Researcher: The site on this Bacillota acetyltransferase mixes hydrophobic side chains with many glutamates. How does a minibinder cover the greasy parts while accommodating charges that prefer water?

The target is MGINDEREIKLTTDRLILREFNENDFVAVHAYASDIENIKYMIWGPNSEDDTVEFLVECIENANKNPRKQYDFAVTLKDTGNVIGGCGIYLNDTLDEAMLGWVLHKNYWKKGYMTEVGKELVRFAFEELKLHRLYATCDAENYGSYRVMENIGMRREGHAIKNRKVVGYKDEYHDELFYGILKEEWNEKQNK

The starting binder is MDEELRRHFAESLGELSLYDPELAEELIRYLIEIGALDEEDREEYLRYREEFRREAGDRYEDPEARRERETIKTIVLIYYVLLERRFRKAREQ

Modeller: Mostly through its fourth helix, where Ile78, Val81 and Leu82 meet the target's Leu56, Val57 and Ile60, while Arg85 and Lys89 pair with target glutamates. All structures and outcomes here are computed predictions, untested by experiment.

Researcher: Would the binder edits p.Ile75Asn + p.Arg85Met be expected to raise or lower binding?

Modeller: Lower it greatly, most likely. Originally, Ile75 rests against target Glu23, and Arg85 forms salt bridges with target Glu54, Glu58 and Glu61. Neutral methionine cannot replace those bridges, but this candidate has no reliable pose, and neither edit can be blamed alone.

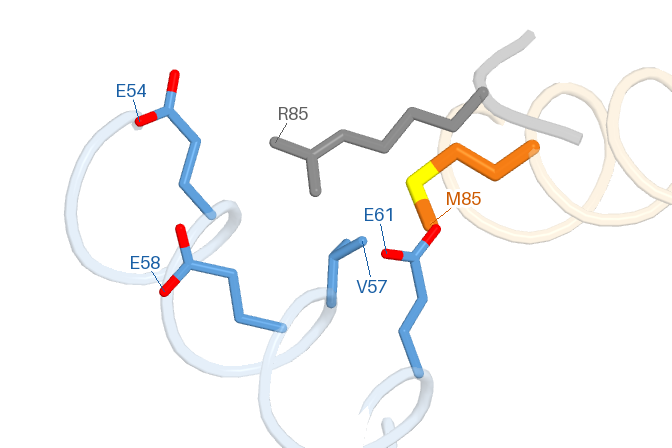
The p.Arg85Met edit, with the old side chain gray, the new one orange, and target Glu54, Val57, Glu58 and Glu61 blue. Dashes in these pictures mark polar contacts in a single prediction; a bond that most other predictions lack is treated as absent in the text.

Researcher: Can p.Glu4Asp + p.Ile78Val be regarded as beneficial?

Modeller: No, it is predicted to be detrimental. Glu4 has no lasting target contact, whereas Ile78 lies against target Glu23 and Leu56. Smaller valine may fill that space less well, though the edits are paired and the candidate's placement is uncertain.

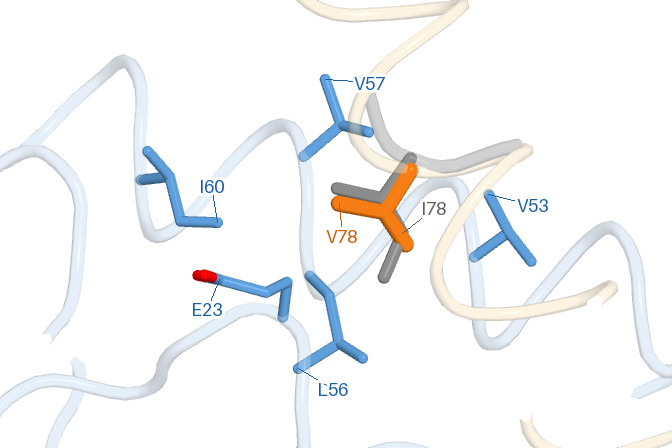
The p.Ile78Val edit beside target Glu23, Val53, Leu56, Val57 and Ile60.

Researcher: Is p.Ile75Arg + p.Lys89Arg worse at binding than the starting design?

Modeller: No, it is predicted to be better, and becomes the baseline for further edits. Arg75 keeps isoleucine's contact with target Glu23 and adds a hydrogen bond to target Asn24. Arg89 preserves lysine's salt bridge to target Glu61. The added bond may help, but either edit could contribute.

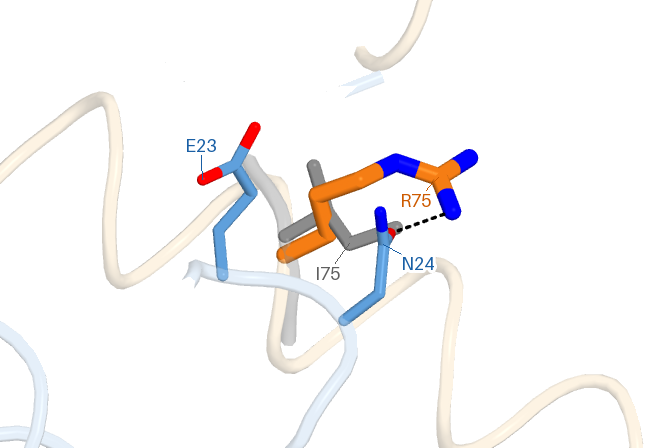
The p.Ile75Arg edit beside target Glu23 and Asn24.

Researcher: Does p.Arg67Glu + p.Arg86Ala reduce the binder's hold?

Modeller: No, the modelled hold becomes firmer, and both edits are kept. Neither arginine touches the target steadily, nor does Ala86, but binder Glu67 and Glu70 now meet target Val27. The helix may settle more favorably, though neither edit is isolated.

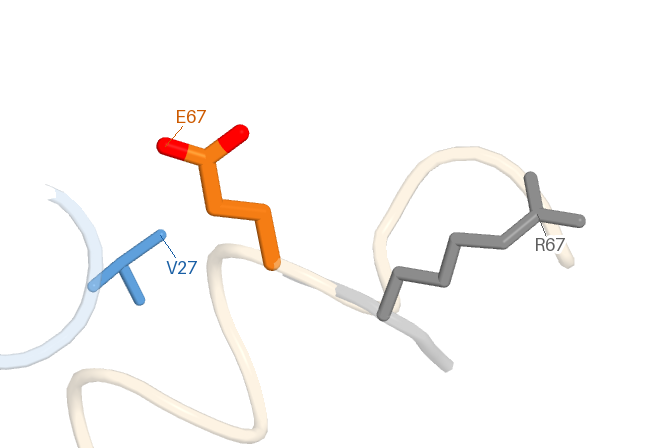
The p.Arg67Glu edit beside target Val27.

Researcher: What happens to affinity with p.Tyr79Ile + p.Arg89Gly?

Modeller: Predicted affinity falls. Ile79 still touches target Glu23 but lacks tyrosine's hydrogen bond to it, and Gly89 gives up the salt bridge to target Glu61. Glycine may also loosen the helix. Other contacts shift, with binder His8 bonding to target Glu23 and binder Glu4 approaching the like-charged target Glu6.

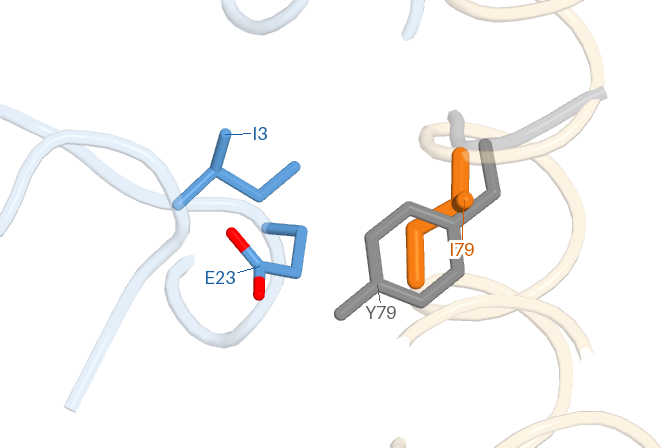
The p.Tyr79Ile edit beside target Ile3 and Glu23.

Researcher: Would p.Arg75Thr raise or lower binding?

Modeller: It is expected to lower it sharply. Threonine stays against target Glu23 but loses the hydrogen bond to target Asn24, and binder Glu67 and Glu70 leave target Val27. Arginine's reach and positive charge may suit this acidic loop.

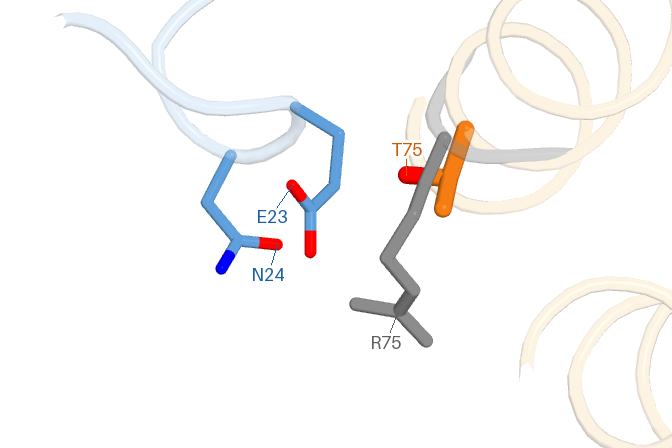
The p.Arg75Thr edit beside target Glu23 and Asn24.

Researcher: Is p.Thr74Tyr beneficial for engaging the target?

Modeller: Yes, it is predicted to help, and joins the baseline. Threonine touches only target Phe26, while tyrosine also reaches target Glu49 and Val53. The ring plausibly covers more hydrophobic surface. Binder Glu70 loses its packing contacts but also escapes the like charge of target Glu49.

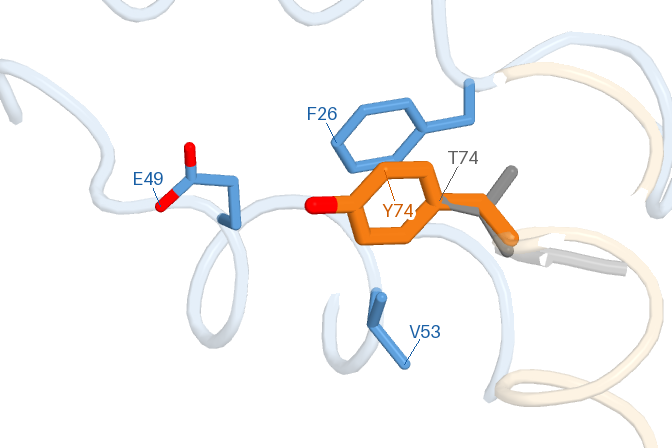
The p.Thr74Tyr edit beside target Phe26, Glu49 and Val53.

Researcher: Is the p.Arg75Ile candidate worse than the baseline?

Modeller: Yes, computed binding is worse. Isoleucine retains contact with target Glu23, but its side chain cannot hydrogen-bond to target Asn24, and binder Glu67 and Thr71 lose their contacts. This reversion suggests that Arg75 matters in its own right.

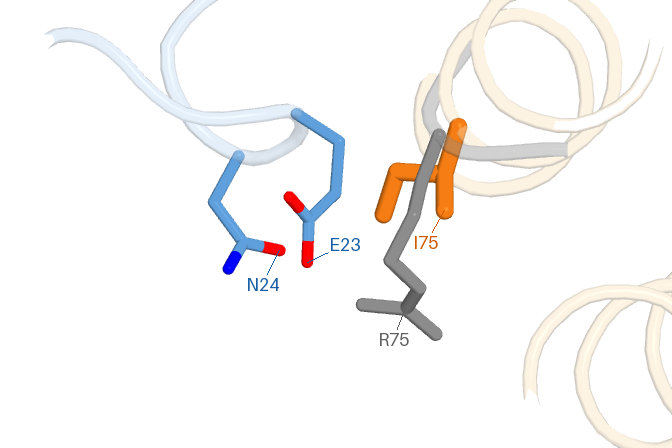
The p.Arg75Ile edit beside target Glu23 and Asn24.

Researcher: Does p.Asp62Glu weaken the hold?

Modeller: No, the predicted hold is about the same. This binder loop position keeps its charge and makes no stable target contact either way. The baseline retains aspartate.

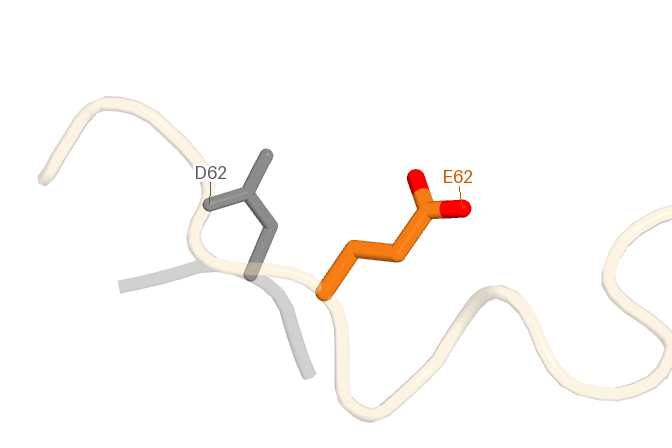
The p.Asp62Glu edit, with no target residue near enough to draw.

Researcher: What happens to affinity with p.Leu82Phe?

Modeller: Computed affinity falls. Both side chains sit against target Val57, Ile60 and Glu61, so the contacts do not explain the drop. The rigid ring may simply fit less comfortably.

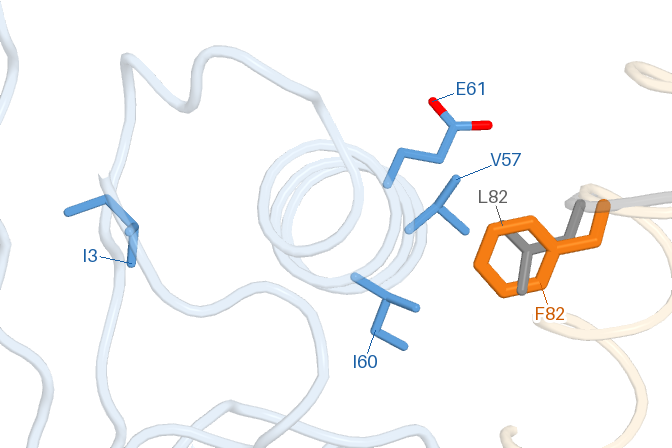
The p.Leu82Phe edit beside target Ile3, Val57, Ile60 and Glu61.

Researcher: Would p.Val81Lys be expected to raise or lower binding?

Modeller: Neither, as predicted binding is roughly unchanged. Lysine trades valine's contact with target Val57 for contact with target Val53 and a salt bridge to target Glu54. Gain and loss may cancel, and valine stays.

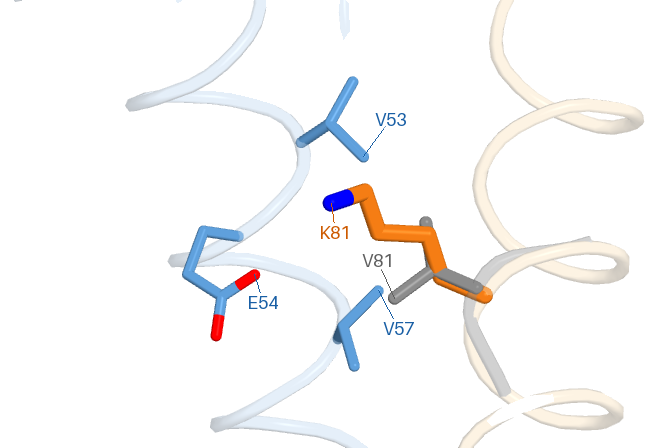
The p.Val81Lys edit beside target Val53, Glu54 and Val57.

Researcher: Can p.Arg75Thr + p.Tyr79Asn be considered beneficial?

Modeller: No, it is predicted to be very detrimental. Thr75 hydrogen-bonds to target Asn24 and the backbone of target Glu23, but lacks arginine's charge. Asn79 still touches that glutamate, while losing tyrosine's hydrogen bond to it and the contact with target Ile3. Both edits may cost something.

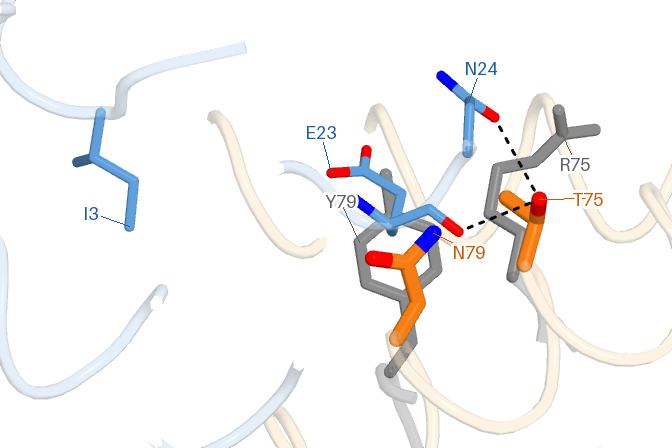
The p.Arg75Thr + p.Tyr79Asn edits beside target Ile3, Glu23 and Asn24.

Researcher: Is p.Tyr74Arg + p.Arg85Ala worse than the baseline?

Modeller: Yes, predicted binding is far worse. The edits remove the ring lying on target Phe26, Glu49 and Val53, and the charge pairing with target Glu54 and Glu61. Either loss could matter, and the candidate cannot be placed with confidence.

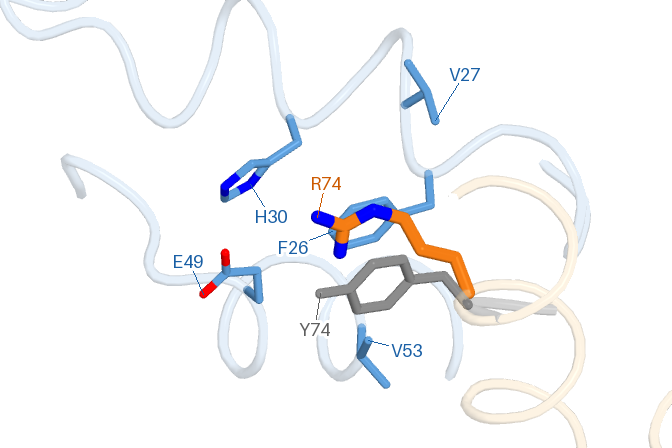
The p.Tyr74Arg edit, laid onto the earlier design's pose, beside target Phe26, Val27, His30, Glu49 and Val53.

Researcher: Does p.Thr71Glu + p.Arg75Ile reduce the hold?

Modeller: Yes, the modelled hold is reduced. Position 71 shifts from target Asn24 to Val27, and position 75 loses its hydrogen bond to that asparagine. Binder Tyr74 gains a hydrogen bond to target Glu49 but leaves target Val53. Releasing the asparagine may contribute to the decline.

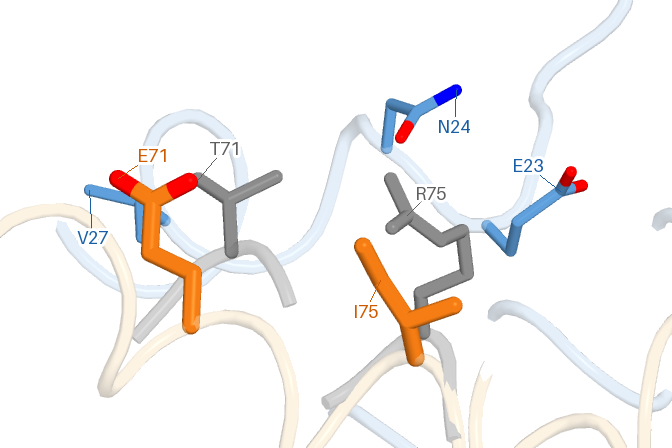
The p.Thr71Glu + p.Arg75Ile edits beside target Glu23, Asn24 and Val27.

Researcher: What does p.Ile78Tyr do to affinity?

Modeller: Predicted affinity falls steeply. Tyrosine keeps isoleucine's contacts with target Glu23, Leu56 and Val57 and adds Ile60, so contacts alone do not account for it. A bulky ring with a polar hydroxyl may fit this central position poorly.

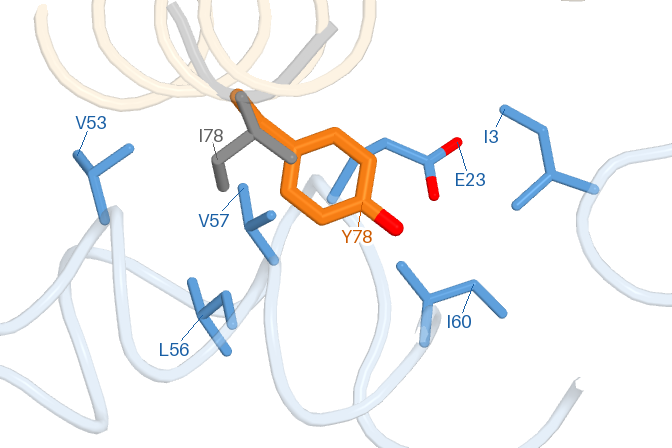
The p.Ile78Tyr edit amid target Glu23, Leu56, Val57 and Ile60.

Researcher: Would p.Ile32Leu + p.Tyr74Asn raise or lower binding?

Modeller: It is expected to lower it greatly. Position 32, in the binder's second helix, has no persistent target contact before or after. Asn74 keeps target Phe26 but no longer reaches target Glu49 or Val53. Losing the ring is the likelier cause, though an effect of Leu32 remains possible.

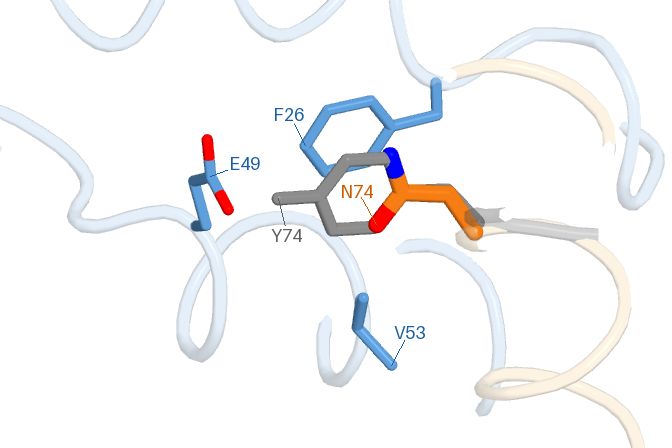
The p.Tyr74Asn edit beside target Phe26, Glu49 and Val53.

Researcher: With Tyr74 now in the baseline, is p.Arg75Thr beneficial?

Modeller: No, it is predicted to be detrimental. Threonine here preserves the hydrogen bond to target Asn24 and adds one to the backbone of target Glu23. However, binder Tyr79 loses its bond to that glutamate, and binder Thr71 and Ile78 lose some packing. Arginine's advantage therefore seems to go beyond bonding to the asparagine.

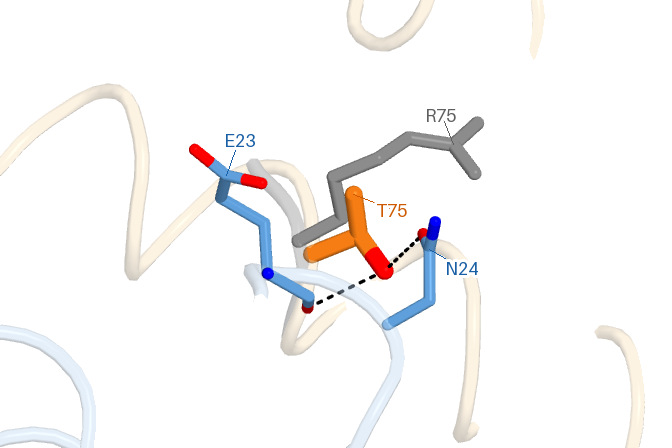
The p.Arg75Thr edit beside target Glu23 and Asn24.

Researcher: Which design is best overall?

Modeller: The one carrying p.Arg67Glu + p.Thr74Tyr + p.Ile75Arg + p.Arg86Ala + p.Lys89Arg. It is predicted to bind far better than the start, with a confidently modelled interface.

Its sequence is MDEELRRHFAESLGELSLYDPELAEELIRYLIEIGALDEEDREEYLRYREEFRREAGDRYEDPEAREERETIKYRVLIYYVLLERAFRRAREQ

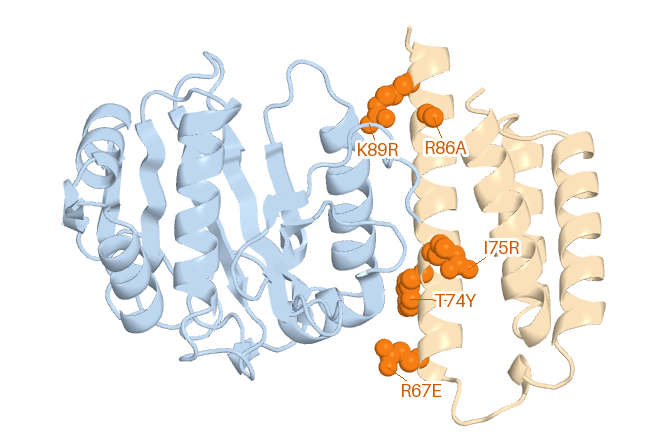
The final complex, with the target pale blue, the binder pale orange, and side chains that differ from the start as orange spheres.

Researcher: What does this target want from a binder?

Modeller: The predictions favor a helix with an aliphatic center, where Ile78 and Leu82 cover target Leu56, Val57 and Ile60. Neighboring position 81 tolerates valine or lysine. Tyrosine suits position 74, over target Phe26, Glu49 and Val53, and position 79, against target Ile3 and Glu23.

Long, positive side chains are favored near the acids: Arg75 at target Glu23 and Asn24, Arg85 at target Glu54 and Glu61, and Arg89 at target Glu61. Binder Glu67 and Thr71 extend the interface to target Val27 and Asn24. The evidence for positions 67, 71, 79, 85 and 89 comes only from paired edits.

The predictions argue against aromatic rings at 78 or 82 and threonine or isoleucine at 75. More tentatively, they discourage shrinking Ile78, replacing either interface tyrosine, or removing the positive charges at 85 and 89.